Engineer: A histidine on a helix sits at the heart of this site, on a PAS domain-containing protein from Salipaludibacillus neizhouensis.

The target is: MDISCKKILKENKNYYQSFYQYNPDAILSFDLAGIILNGNESVENLTGYSIRELRGSRLNSLVIEEIDSNLLHYLLIKAEEGLIENTKVAIRNKSGERVELAIQTAPLFVNDDVIGIYGILKG

The starting antibody Fv is: VH: EVQLVQSGAEVKKPGESLKISCQAFGYRFIRYFIEWIRQMPGQGLEWIGLIDPLDSKTNYNENFKGQATLSADKSSSTAYLQWSSLKASDTAMYFCARQDYLDMYSRSLKYWGQGTMVTVSS VL: DVVMTQTPLSLPVTPGEPASISCTSGQSVSDEYGDSLLHWYLQKPGQSPKLLIYKISNRHSGVPDRFSGSGSGTDFTLKISRVEAEDVGVYFCSQLKGNKSTFGQGTKLEIK

Modelled complex:
Amino acid sequence: MDISCKKILKENKNYYQSFYQYNPDAILSFDLAGIILNGNESVENLTGYSIRELRGSRLNSLVIEEIDSNLLHYLLIKAEEGLIENTKVAIRNKSGERVELAIQTAPLFVNDDVIGIYGILKG
Amino acid sequence: EVQLVQSGAEVKKPGESLKISCQAFGYRFIRYFIEWIRQMPGQGLEWIGLIDPLDSKTNYNENFKGQATLSADKSSSTAYLQWSSLKASDTAMYFCARQDYLDMYSRSLKYWGQGTMVTVSS
Amino acid sequence: DVVMTQTPLSLPVTPGEPASISCTSGQSVSDEYGDSLLHWYLQKPGQSPKLLIYKISNRHSGVPDRFSGSGSGTDFTLKISRVEAEDVGVYFCSQLKGNKSTFGQGTKLEIK
């Protein structure tokens, strides 16, 4: 195994960070209370909000005002069951434009426990 | 088992206040709205309102605004109905019920508490 | 908000005969997805209400085939093709538009 390859494999964190951060699809995560945990660079491009502005905010009060509380609860229930859901959402970007997107939601695991959900947003 | 357990029956005088509880068991309390409904003796169901335990947002029946107050305590998985300045006409069985999902867009009241009889008499 | 009117309020029925209960809303109960959250509940004597029919015509799990729901717009019907003794109780229609529920007055079904 080449020394260059061994270094890359040992820096496994950098692989996952690169895949996440530079993914062309927007990736946004929330906890089980619907509080935004994180998002990649594509989320910032899509929404016009920085991750600093988004982190700690409630999802349906800042970015995705058209996810009603019922849909959020449904997605959280399905994530706790380990299920992937596909639906449509609308976001309102920082400049006030409404954008309809497909979202795929999936459970966010840490040590086999569901701690939230993440969503992949596709325009 | 999903279960809603309400506080016991109460006998009140006109002008007194009411606080009844609805404790949730067998599920994650913040996942589902709790609705409150009352039933006067021999009569039908009157919707009082609902609460989202996640953020405490409420919707009330306009006829009961200013009288009914809904709250939720996440730490005890308990919803509360408070009623100010009771009248004899507030004599009723008071129910809590969990708003449940049948599919992504369908919701209904599948799980009901056992009811709390409140009698208001002089 | 949305007024729900049931008829009849009292329904004595001979066992084995059909029964029909009407529910009329004062305004449309359709949500923004085109769905009507119009449900039917049965409250047996001494019990809490139980879900019977959801979204106009869908039977809840365990509900016998003799129960059916229909309707559109503002006019809805619950039918029992052959009434049985265990069907005794009070039937309520309900709607949930904008997360504001209303109930009909109830129809008391009794065996003659």
């Amino acid at each position: 195994m080449d020394i260059s390859c061994k270094k890359i494999l040992k820096e496994n964190k950098n692989y996952y960070q690169s895949f996440y951060q530079y993914n062309p699809d927007a990736i946004l995560s929330f906890d089980l209370a619907g509080i935004i945990l994180n998002g990649n660079e594509s989320v910032e491009n899509l929404t016009g909000y920085s991750i600093r502005e988004l982190r700690g905010s409630r999802l349906n009060s800042l970015v995705i005002e058209e996810i009603d509380s019922n849909l959020l609860h449904y997605l959280l229930i399905k994530a706790e069951e380990g299920l992937i859901e596909n639906t449509k959402v609308a976001i309102r970007n920082k400049s006030g434009e409404r954008v309809e997107l497909a979202i795929q939601t999936a459970p966010l695991f840490v040590n086999d426990d569901v701690i939230g959900i993440y969503g992949i947003l596709k325009g | 088992e999903v279960q809603l357990v309400q506080s016991g029956a109460e006998v009140k005088k006109p002008g007194e206040s009411l606080k009844i509880s609805c404790q949730a068991f067998g599920y994650r309390f913040i996942r589902y709205f709790i609705e409150w409904i009352r039933q006067m003796p021999g009569q039908g169901l009157e919707w009082i309102g609902l609460i989202d335990p996640l953020d405490s947002k409420t919707n009330y029946n306009e006829n009961f605004k200013g009288q009914a107050t809904l709250s939720a305590d996440k730490s005890s998985s308990t919803a509360y109905l408070q009623w100010s300045s009771l009248k004899a006409s507030d004599t009723a069985m008071y129910f809590c019920a969990r708003q449940d999902y049948l599919d992504m867009y369908s919701r209904s009241l599948k799980y009901w508490g056992q009811g709390t009889m409140v009698t208001v008499s002089s | 908000d949305v007024v729900m009117t049931q008829t009849p309020l009292s329904l004595p029925v001979t066992p084995g005969e059909p029964a029909s209960i009407s529910c009329t809303s004062g305004q449309s109960v359709s949500d923004e997805y085109g769905d009507s959250l119009l449900h039917w509940y049965l409250q047996k004597p001494g019990q809490s209400p139980k879900l019977l029919i959801y979204k106009i015509s869908n039977r809840h799990s365990g509900v016998p085939d003799r129960f059916s729901g229909s309707g559109s717009g503002t006019d809805f019907t619950l039918k029992i093709s052959r009434v049985e003794a265990e069907d005794v109780g009070v039937y309520f229609c309900s709607q949930l538009k904008g997360n504001k529920s209303t109930f009909g007055q109830g129809t008391k079904l009794e065996i003659k």

Analyst: That is H73, which meets VH CDR-H1, CDR-H2 and CDR-H3. Numbering is sequential along each chain, and residues without VH or VL belong to the target. All structures and outcomes here are predicted, not measured, so real binding may differ.

Engineer: Call the best design so far the template. Do VH R31Y in CDR-H1 and VL N99T in CDR-L3 leave predicted binding increased, decreased or unchanged?

Analyst: Decreased. Tyrosine still lies against L76 and I77, but trades arginine's E80 salt bridge for a hydrogen bond and drops the bonds to L32 and H73. Threonine touches E66 instead of bonding to N70. Either mutation could be responsible.

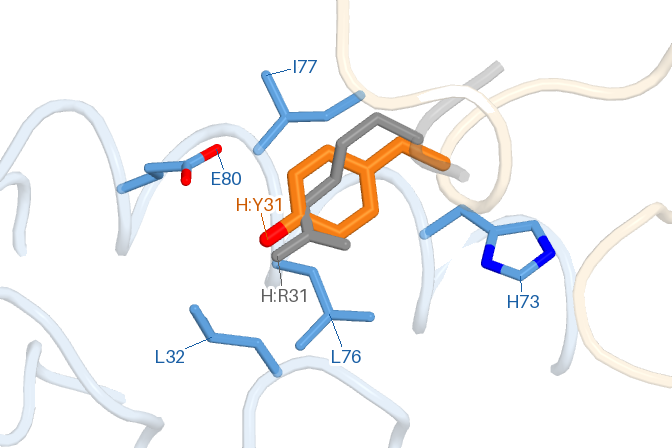
VH R31Y beside L32, H73, L76, I77 and E80, with the old side chain gray, the new one orange and target residues blue. Only one of the repeated predictions is pictured each time, with dashes for its possible hydrogen bonds; the discussion ignores those that don't recur across predictions.

Engineer: True or false: VH Y32D with VH L54I, in CDR-H2, changes predicted binding very little.

Analyst: False; it is expected to deteriorate sharply. The tyrosine rests on I77, and the leucine on A33 and H73. Charge beside nonpolar I77 may be costly, but the variant cannot be placed reliably.

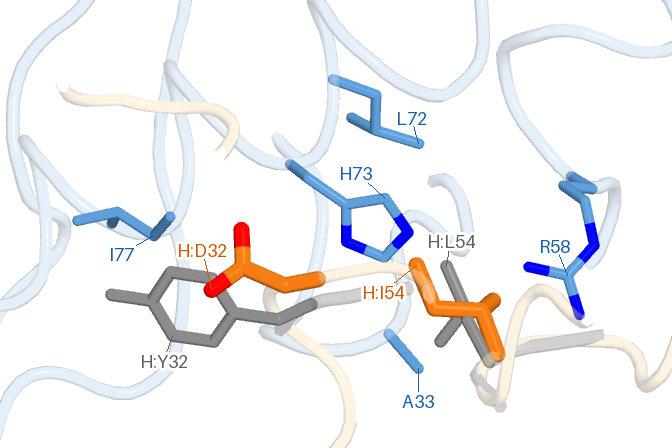
VH Y32D and VH L54I laid onto the earlier pose, near A33, H73 and I77.

Engineer: Does modelled binding survive VH R31N with VH F33Q intact?

Analyst: No, it weakens greatly in the prediction. Asparagine lacks arginine's reach and charge toward E80, and glutamine removes a ring lying on S69, N70 and H73. Their new contacts are too uncertain to read.

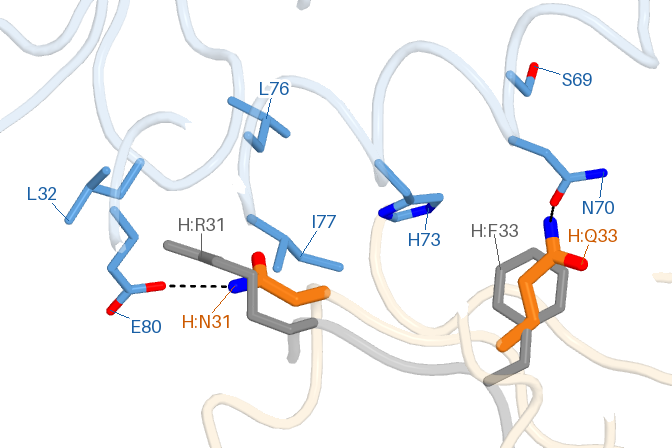
VH R31N and VH F33Q with S69, N70, H73 and E80.

Engineer: Is predicted binding stronger or weaker with VH F33Q and, in CDR-H3, VH M104P?

Analyst: Stronger, and both enter the template. The pose shifts, and glutamine only grazes S69 and H73. Proline keeps methionine's contacts with Y74 and T87 while its backbone bonds to N70 and L71. The VH D103 backbone also bonds to N70, as VH Q99 and VH Y101 stop doing so. Proline may favorably stiffen the loop, though neither mutation is tested alone.

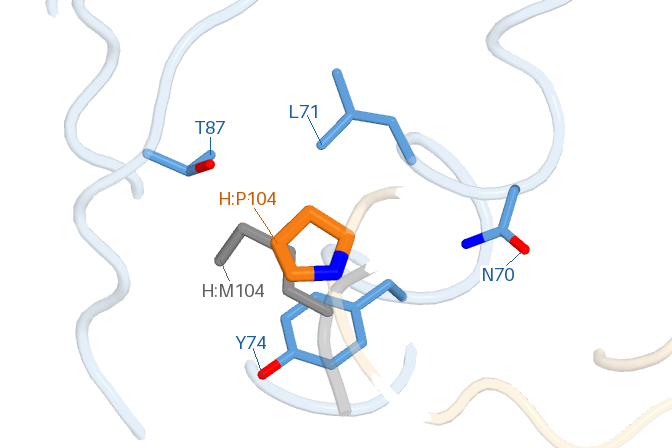
VH M104P with N70, L71, Y74 and T87, the old binder laid onto the new pose.

Engineer: Is expected binding diminished by VH L54Q?

Analyst: Yes, diminished. Glutamine keeps H73 but leaves A33, and CDR-H3 backbone bonds to N70 and L71 disappear. A polar amide probably suits alanine's methyl group less than leucine does.

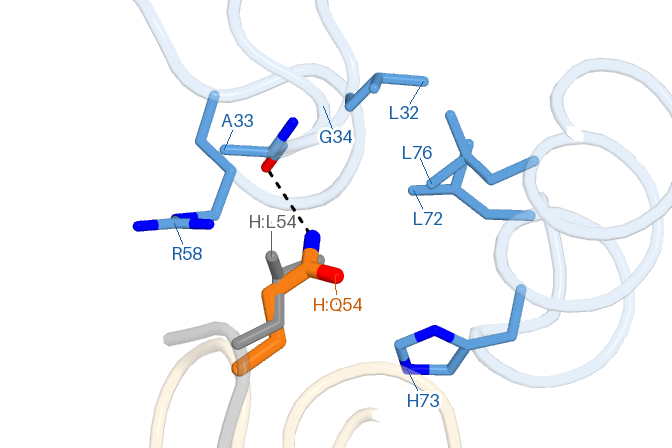
VH L54Q near A33 and H73.

Engineer: How would you classify predicted binding with VH L54Y?

Analyst: Decreased. Tyrosine retains A33 and H73, reaches R58 and bonds to the A33 backbone. However, backbone bonds from VH R31 to H73 and VH D103 to N70 go, suggesting that the larger ring unsettles the fit.

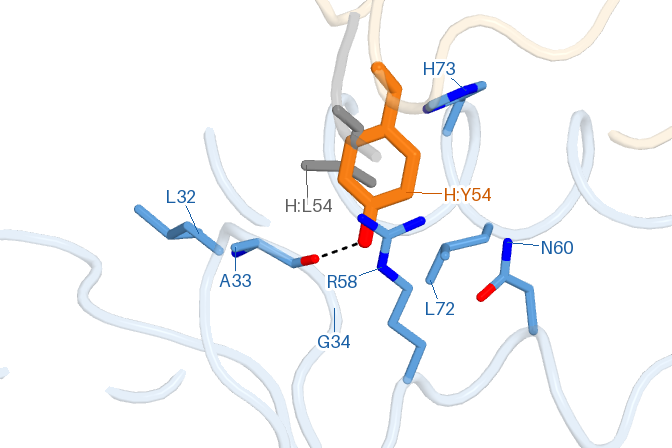
VH L54Y near A33, R58 and H73.

Engineer: True or false: VH L54H hardly alters modelled binding.

Analyst: False; it falls steeply in the model, with no dependable pose to explain why. Taken together, these substitutions suggest that A33 and H73 favor leucine's shape and nonpolar character.

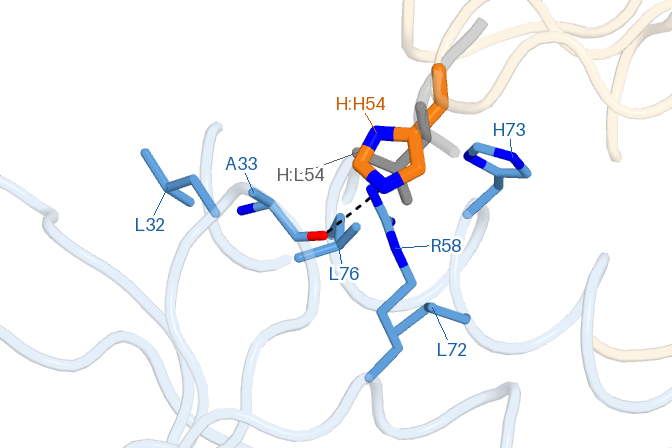
VH L54H near A33, L72 and H73.

Engineer: Does predicted binding hold up under VH R31G with VH L102F?

Analyst: No, it weakens greatly. Glycine preserves the backbone bond to H73 but gives up L32, L76, I77 and E80. Phenylalanine, like the CDR-H3 leucine, merely brushes Y74. The missing arginine is the likelier cause, although this trial cannot separate them.

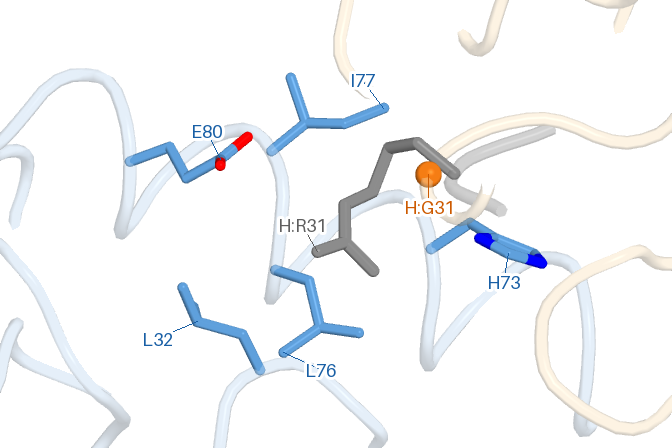
VH R31G with L32, H73, L76, I77 and E80.

Engineer: Which word fits computed binding with VH D55L and, in CDR-L1, VL D35R: stronger or weaker?

Analyst: Stronger, so both join the template. Leucine lies against R58 as aspartate does, and neither residue at VL 35 has a lasting target contact. Elsewhere, VH K57 gains a salt bridge with D68, VH S106 a backbone bond to N70, and VH R107 contact with I67. The benefit may be indirect.

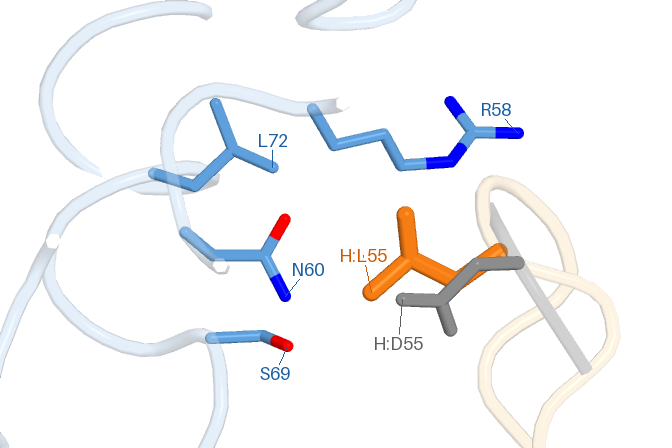
VH D55L near R58 and N60.

Engineer: Does VH Y101T diminish predicted binding?

Analyst: Yes, severely. This CDR-H3 tyrosine spans N70, H73, Y74 and I77, whereas threonine holds none of them and the pose moves. It seems too short to cover that face of the helix.

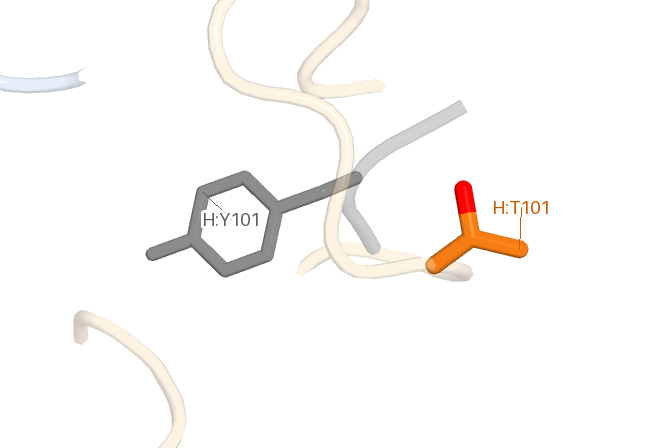
VH Y101T, the old binder laid onto the new pose, with no target residue close enough to draw.

Engineer: With VH D103Y and VL L37I, is expected binding increased, decreased or unchanged?

Analyst: Greatly decreased. Aspartate's backbone bond to N70 gives way to a glancing tyrosine contact with Y74, and VH P104 loses its backbone bonds. In CDR-L1, isoleucine scarcely reaches I67, where leucine packs. Both loop shape and side-chain branching may matter.

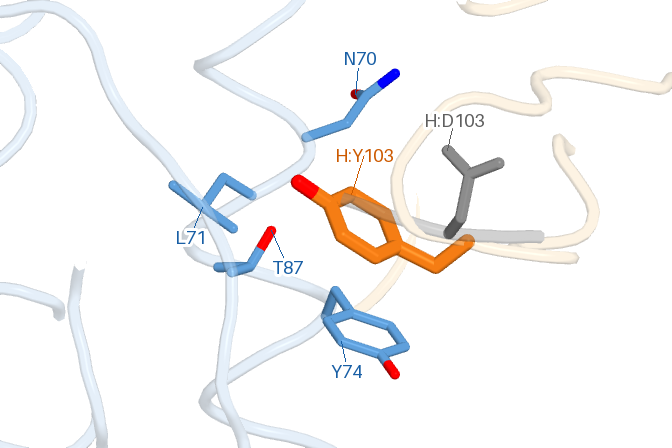
VH D103Y with N70, L71, Y74 and T87.

Engineer: True or false: VH L55Y with VH Y101W makes little difference to predicted binding.

Analyst: False; it deteriorates markedly. VH Y55 keeps R58 and bonds to the A33 backbone, but VH W101 retains only I77, and CDR-H3 loses backbone bonds to N70. Tryptophan may fit the helix poorly, though its effect is not isolated.

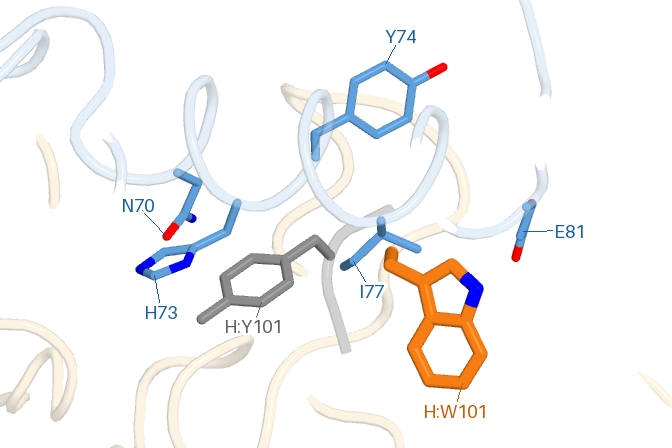
VH Y101W with N70, H73, Y74 and I77.

Engineer: Does computed binding come through VH Q33E and VH L55E intact?

Analyst: No, it drops a long way. VH E55 stays on R58, adding a salt bridge there and a bond to N60. VH 33 swaps faint contacts with D68, S69 and H73 for another at N70. Meanwhile VH S106 loses its N70 bond, and VH R107 and VL L96 leave I67. Extra negative charge near the target's acidic loop may outweigh the gains.

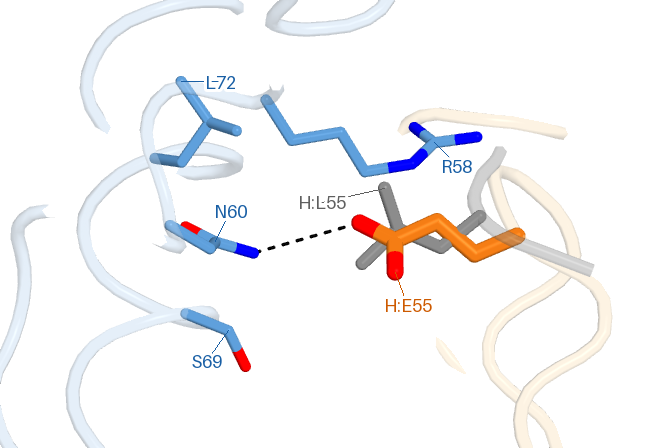
VH L55E near R58 and N60.

Engineer: Stronger or weaker predicted binding for VH Q99V?

Analyst: Stronger, and it becomes the template. Neither side chain steadily touches the target. VH Q33 gains a bond to the D68 backbone, while VH R28 loses packing against E80. Valine may influence CDR-H3 from within, but the contacts do not settle this.

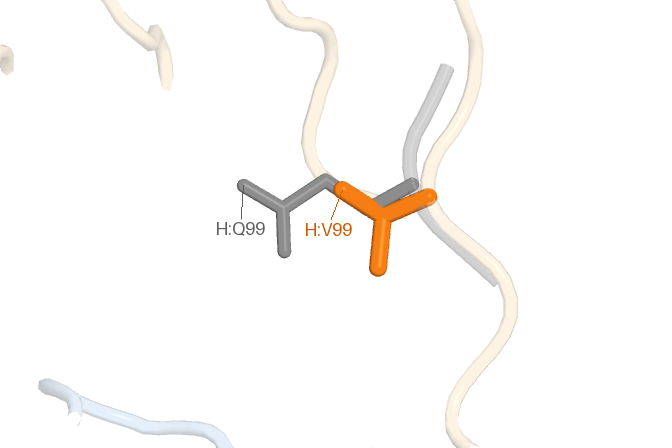
VH Q99V, with no target residue close enough to draw.

Engineer: Is modelled binding diminished with VH D103E and VL S30L?

Analyst: Yes, diminished. Glutamate keeps the backbone bond to N70, and VL 30, in CDR-L1, has no stable target contact either way. VL G98 loses its backbone bond to E66, and VL E32 now lies near that same acid, so repulsion may contribute.

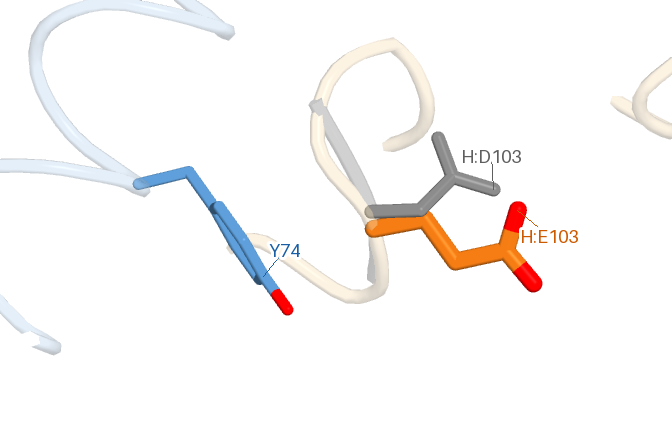
VH D103E near Y74.

Engineer: Which design comes out best overall?

Analyst: The one carrying VH F33Q, VH D55L, VH Q99V, VH M104P and VL D35R. It is predicted to bind far better than the start, with a confidently modelled interface.

Its sequence is: VH: EVQLVQSGAEVKKPGESLKISCQAFGYRFIRYQIEWIRQMPGQGLEWIGLIDPLLSKTNYNENFKGQATLSADKSSSTAYLQWSSLKASDTAMYFCARVDYLDPYSRSLKYWGQGTMVTVSS VL: DVVMTQTPLSLPVTPGEPASISCTSGQSVSDEYGRSLLHWYLQKPGQSPKLLIYKISNRHSGVPDRFSGSGSGTDFTLKISRVEAEDVGVYFCSQLKGNKSTFGQGTKLEIK

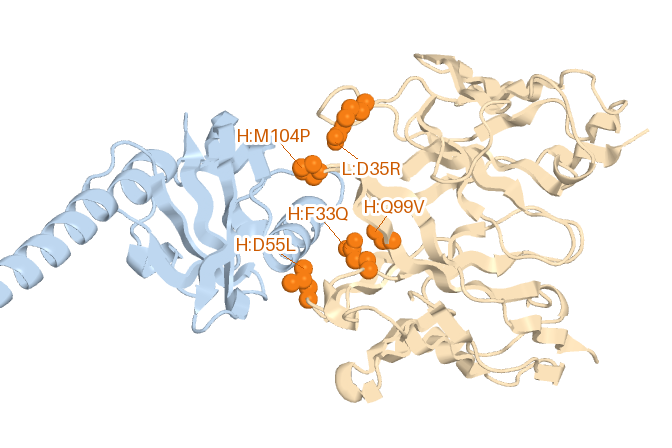
The final complex, with the target pale blue, the binder pale orange and side chains that differ from the start as orange spheres.

Engineer: What does this target want from a binder?

Analyst: The predictions favor covering the H73 helix with a long, positive arginine at VH 31 for E80, a nonpolar leucine at VH 54 for A33, and a tyrosine ring at VH 101. They favor CDR-H3 backbone bonds to N70 and L71, seen with proline at VH 104, plus packing around I67 and lysine at VH 57 opposite D68. Valine at VH 99 appears to help indirectly.

They discourage polar or aromatic replacements at VH 54 and shrinking VH 101. Less certainly, since the mutations come in pairs, they also discourage replacing VH R31, enlarging VH 101 or VH 103, and adding acids at VH 32, VH 33 or VH 55. A new local bond is not enough when contacts elsewhere give way.